# Fitting a helical minibinder to a cupin surface

How can a helix grip a surface made largely of loops, where rings, exposed backbone and charged side chains lie close together? That was the problem posed by this site on a cupin type-2 domain-containing protein from Thermotogota. Every structure and binding outcome described here was computed rather than measured.

Target sequence: MKIIVRKPDEVPVVRYDNPEKAWKVTKRVMVGEKEGARHFVTRVFTIEPGGYTPKHTHPWEHEILVIKGKGTVFTEEGDREVEPGTALFVPPGSVHQLSNRSDENFVFACVVPMEGET

Starting binder sequence: MERFKELRERALELARDDEKLEEALEVALEMLDWAEEYVANNPGLTADERYVLVGDSEPYVRYFRLRIRRWRREQRERRSGGRGGRRARRQ

The 91-residue binder met the target mainly through helix 3, which ran past the target's loop from H56 to W60 and on toward its E115. Each design was made from the best design so far and compared with it.

## The charged patch at target E115

The first design changed R to Y at binder position 70, in helix 3. The arginine had formed a salt bridge with target E115 and a hydrogen bond to target H39. This binder was predicted to underperform the starting design. Tyrosine only grazed those residues, probably because a neutral ring could not replace a flexible, positively charged partner for glutamate.

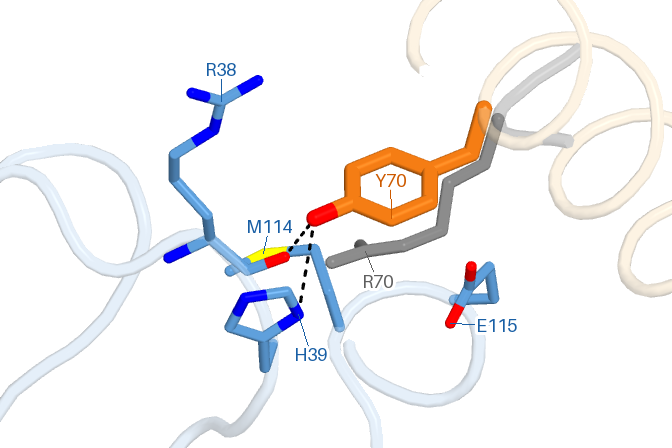
R to Y at binder position 70 near target R38, H39 and E115, with the old side chain gray, the new one orange and target residues blue. The close-ups each come from a single predicted structure, whose polar contacts are dashed; only those that persist from model to model count as bonds in the text.

The next design changed the same salt-bridging arginine, R to M at position 70. Carrying methionine, the binder was expected to bind worse. The new residue could not be placed reliably, so its contacts were uncertain. Methionine is long and flexible but uncharged, and the two substitutions together suggested that the charge mattered.

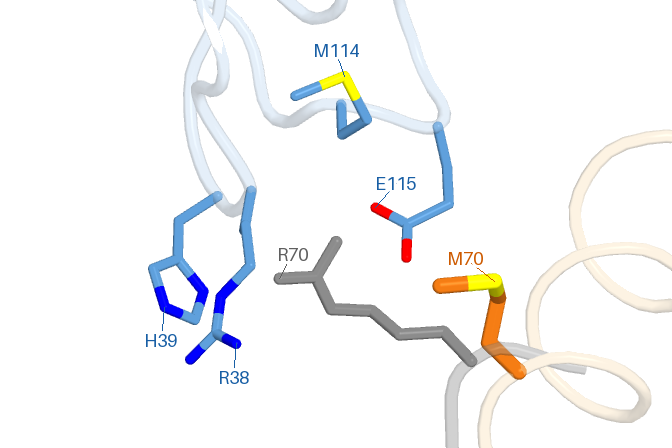
R to M at binder position 70, near target R38, H39 and E115.

## The ring-rich loop around target P59

Another design changed Y to H at binder position 60. The tyrosine had hydrogen-bonded to target T57 and rested against target H58 and P59. The prediction was a loss in binding. Histidine kept the ring contacts but lost the hydrogen bond, and binder R62 lost its bond to the target's E115 backbone. The shorter side chain probably could not span both roles.

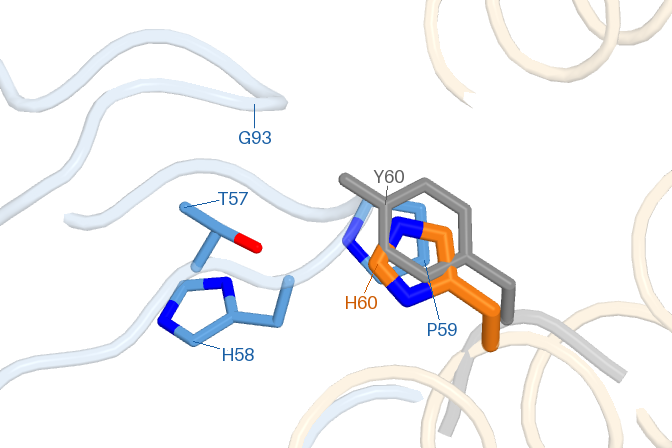
Y to H at binder position 60, beside target T57, H58 and P59.

Next came F to V at position 64 together with L to N at position 66. The phenylalanine had lain against target P59, and the leucine against target E115. The modelled complex seemed more loosely bound. Valine made no lasting contact, while asparagine hydrogen-bonded to the E115 backbone. Binder R62 lost its own bond to that backbone, and binder R67 came against E115. Removing a ring from the proline may have been costly, but the changes were not separated.

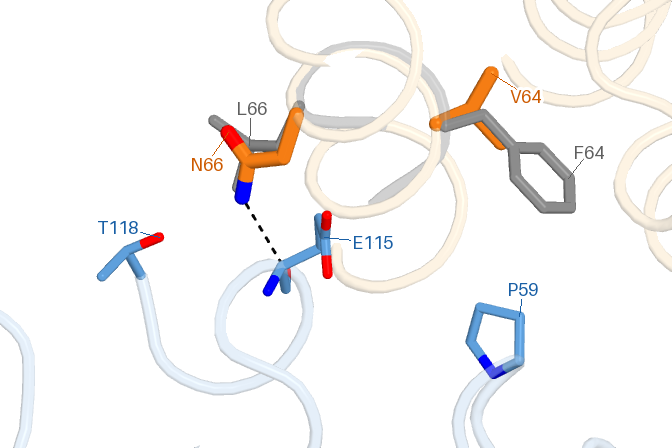
F to V at binder position 64 and L to N at 66, near target P59, E115 and T118.

The ring against target P59 was then changed alone, F to Y at position 64. This was predicted to stabilize the complex, and it was carried forward. Tyrosine kept the proline contact, while binder L12 gained contact with target G93 and binder R67 with target E115. Aromatic faces suit proline rings, but the added hydroxyl showed no hydrogen bond to the target, so the benefit may have come from a subtle reseating.

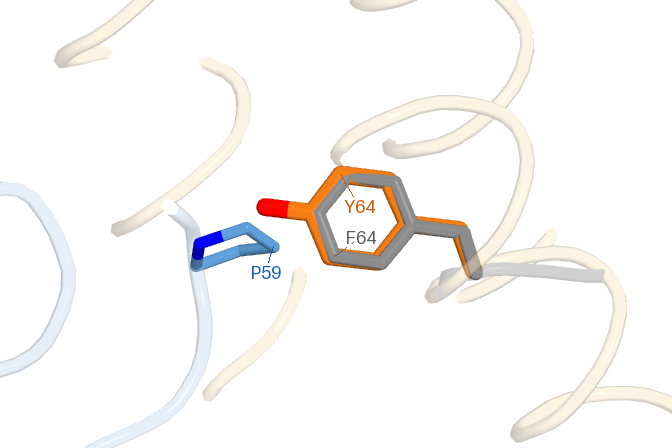
F to Y at binder position 64, beside target P59.

The following design combined Y to W at position 60 with Y to N at position 63. Binder Y60 had engaged target T57, H58 and P59, while Y63 had spanned target P59, W60 and E115. The pair was predicted to be a large setback. Tryptophan bonded to the T57 backbone and reached target G93, but asparagine no longer touched E115, and the binder shifted. Binder R8 gained bonds to target E76 and G93, while binder L12, P59 and L66 lost contacts. Enlarging one side chain while shrinking its neighbor probably upset the fit.

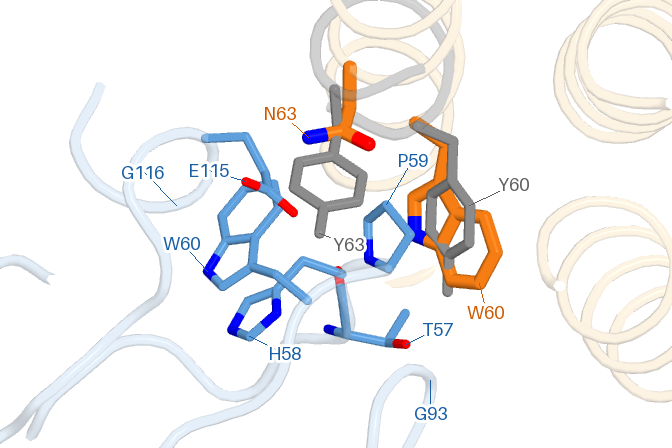
Y to W at binder position 60 and Y to N at 63, among target T57, H58, P59, W60 and E115.

## The flanks of the central loop

R to D at position 62 was paired with R to L at position 73. Binder R62 had bonded to the target's E115 backbone and touched its T118, whereas R73 had no persistent contact in the best design so far. This design was predicted to bind less well. Neither new residue engaged the target. Placing a short acid near E115 was a plausible cause, although it was not tested alone.

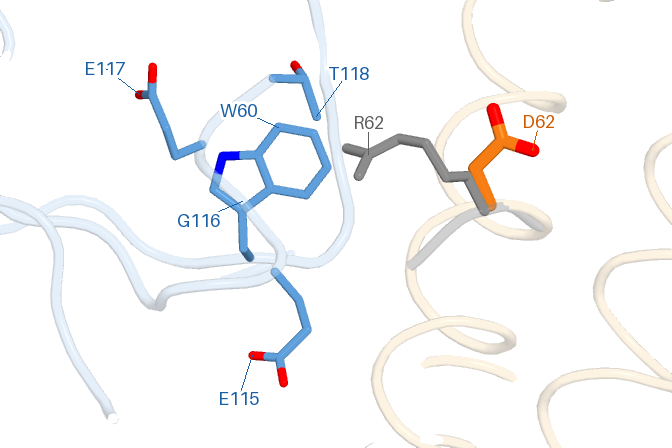
R to D at binder position 62, near target E115, E117 and T118.

In helix 1, L to I at position 12 altered a side chain that had touched target P59, P92 and G93. The binder was expected to bind about as well as before, and leucine was retained. Isoleucine touched only P92, and binder D56 lost contact with target T57. This position apparently tolerated a differently branched hydrophobic residue.

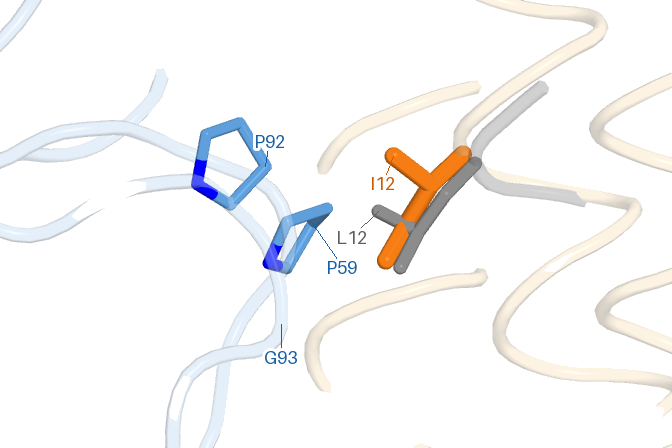
L to I at binder position 12, near target P59, P92 and G93.

The next design changed D to E at position 56 and returned Y to F at position 64. The aspartate had sat against target H56 and T57, and the tyrosine against target P59. The computed result was a loss. Glutamate only brushed its neighbors, while phenylalanine kept the proline contact. Binder E77 gained a salt bridge with target R38, but binder L12 lost target G93 and binder R62 lost target T118. Undoing the earlier gain at 64 could explain the result, leaving glutamate's share uncertain.

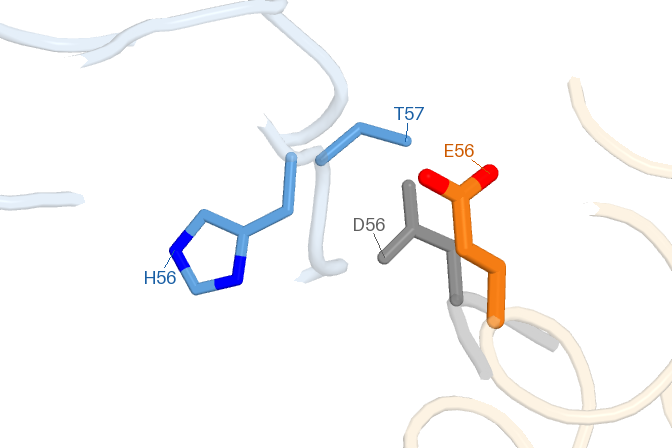
D to E at binder position 56, beside target H56 and T57.

E to N at position 9 was then combined with D to S at position 56. Binder E9 had made no lasting contact, while D56 had rested against target H56 and T57. The modelled complex seemed more tightly bound, and both changes were kept. Serine hydrogen-bonded to the T57 backbone, and asparagine stayed clear of the target. In helix 1, F4 reached target T57 and R8 bonded to the target's G93 backbone, though L12 lost G93. A small hydroxyl plausibly suited the close approach to the loop, but an indirect effect of position 9 remained possible.

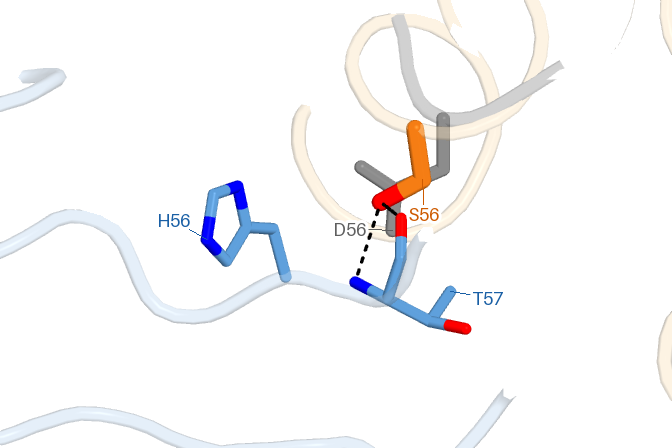
D to S at binder position 56, beside target H56 and T57.

## Helix 1 and the middle of helix 3

Another design changed K to F at position 5 and W to F at position 34. The lysine had formed a salt bridge with target E76, while the tryptophan, in helix 2, had no regular target contact. The pair was predicted to stabilize the complex and was carried forward. Binder F5 lightly touched target V95, F34 remained out of contact, and F4 lost target T57. These contacts did not readily explain the gain.

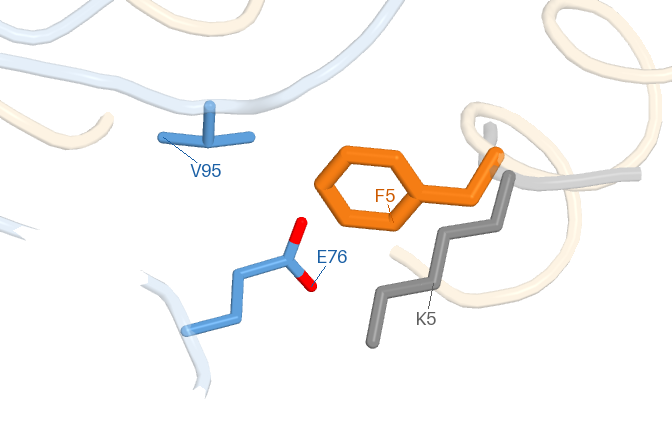
K to F at binder position 5, near target E76 and V95.

L to I at position 12 returned, now with Y to W at position 63. The leucine had touched target P59 and P92, and the tyrosine target P59, W60 and E115. The combination was a predicted setback. Isoleucine again touched only P92. Tryptophan extended its reach to target P113 and G116, but binder R70 lost a hydrogen bond to the target's R38 backbone. Since isoleucine had been neutral in an earlier design, the bulkier ring was the likelier cause, despite its wider contact.

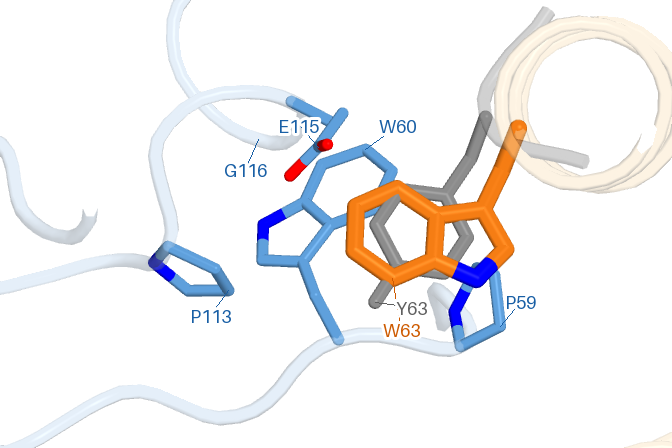
Y to W at binder position 63, among target P59, W60, P113, E115 and G116.

Next came P to S at binder position 59, where the proline had leaned against target W60. This binder was predicted to outperform the best design so far and replaced it. Serine touched the same tryptophan, so no new contact explained the gain. Proline lacks the backbone NH that a helix uses for hydrogen bonding, and restoring that group may have steadied helix 3.

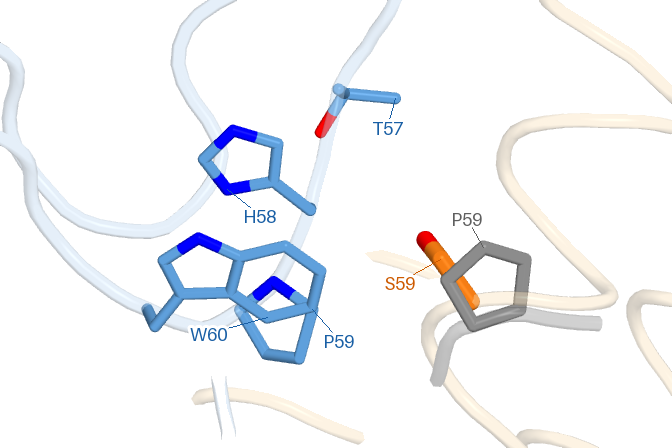
P to S at binder position 59, near target H58, P59 and W60.

V to D at position 52 was then paired with Y to I at position 63. The valine had lain against target K55, and the tyrosine across target P59, W60 and E115. The binder was expected to bind far worse. Aspartate only skimmed target P54, K55 and H56, forming no salt bridge, while isoleucine kept the tyrosine's partners. Binder Y51 lost target P54 and H56, and binder L66 lost target E115. The helix seemed less well seated on both sides of the loop, and either change could have contributed.

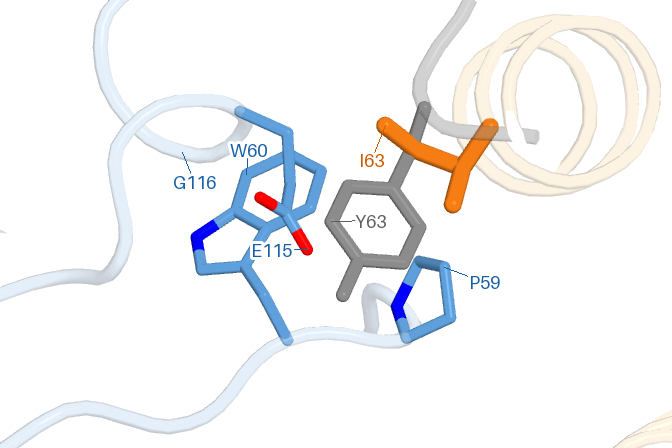
Y to I at binder position 63, near target P59, W60 and E115.

## The start of helix 3 and target K55

D to Y at position 48 replaced an aspartate that had formed a salt bridge with target K55. The prediction was a loss in binding. Tyrosine lay against the lysine, but that contact apparently could not make up for the missing charge pair.

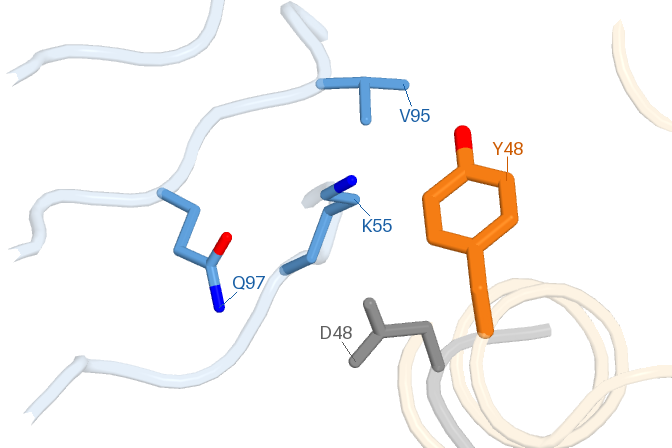
D to Y at binder position 48, near target K55, V95 and Q97.

Another design combined R to L at position 8 with D to Q at position 48. The arginine had bonded to the target's G93 backbone, and the aspartate had paired with target K55. The modelled complex seemed much more loosely bound. Leucine touched target T57 instead, and glutamine only grazed target K55 and Q97. Losing both polar anchors probably explained the size of the drop.

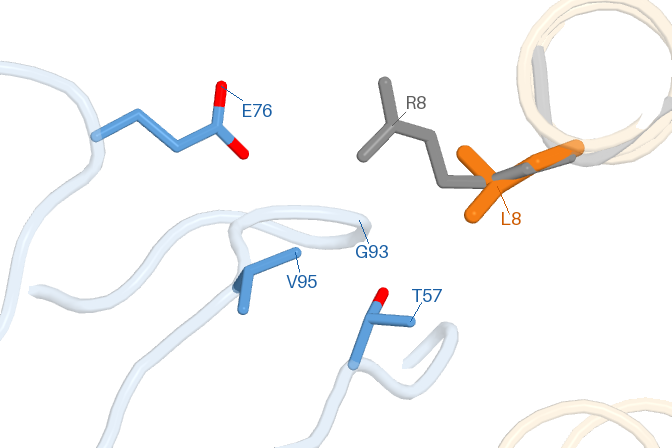
R to L at binder position 8, near target T57, E76 and G93.

A to K at position 47 was combined with S to H at position 56. The alanine had touched target E20, and the serine had bonded to the target's T57 backbone. The pair was predicted to destabilize the complex greatly. Neither new residue could be positioned with confidence. Histidine may have crowded the loop, but the lysine could equally have been responsible.

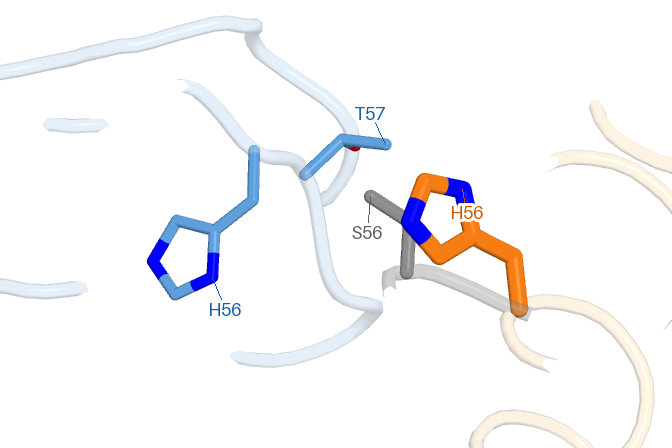
S to H at binder position 56, beside target H56 and T57.

## The assembled interface

The best design overall carried K to F at position 5, E to N at 9, W to F at 34, D to S at 56, P to S at 59 and F to Y at 64. It was predicted to bind far better than the starting design, with a confidently modelled interface.

Final binder sequence: MERFFELRNRALELARDDEKLEEALEVALEMLDFAEEYVANNPGLTADERYVLVGSSESYVRYYRLRIRRWRREQRERRSGGRGGRRARRQ

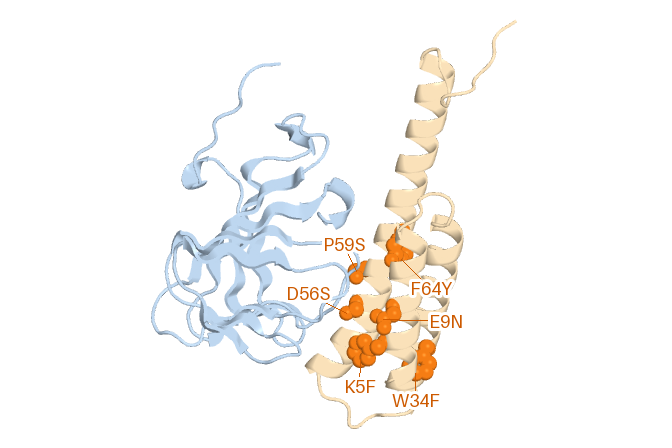
The whole final complex, with the target pale blue, the binder pale orange and side chains that differ from the start as orange spheres.

The predictions favored tyrosines at binder positions 60, 63 and 64 around target P59, with Y60 also hydrogen-bonding to target T57. They favored serine at binder position 59 and, with less certain credit, at 56 beside the target's T57 backbone. Binder position 12 accepted leucine or isoleucine against target P92.

Around this center, the predictions favored opposite charges, with binder D48 facing target K55 and binder R70 facing target E115. The better designs also kept binder R8 near the target's G93 backbone, R62 near target T118, and V52 against target K55, although these positions were changed only in combination.

The predictions argued against neutral residues at binder positions 48 and 70, histidine at 60, and proline at 59. Paired changes also cautioned against resizing the tyrosines, adding acids at 52 or 62, or placing a large residue at 56. A side chain that touched more of the target did not necessarily improve predicted binding.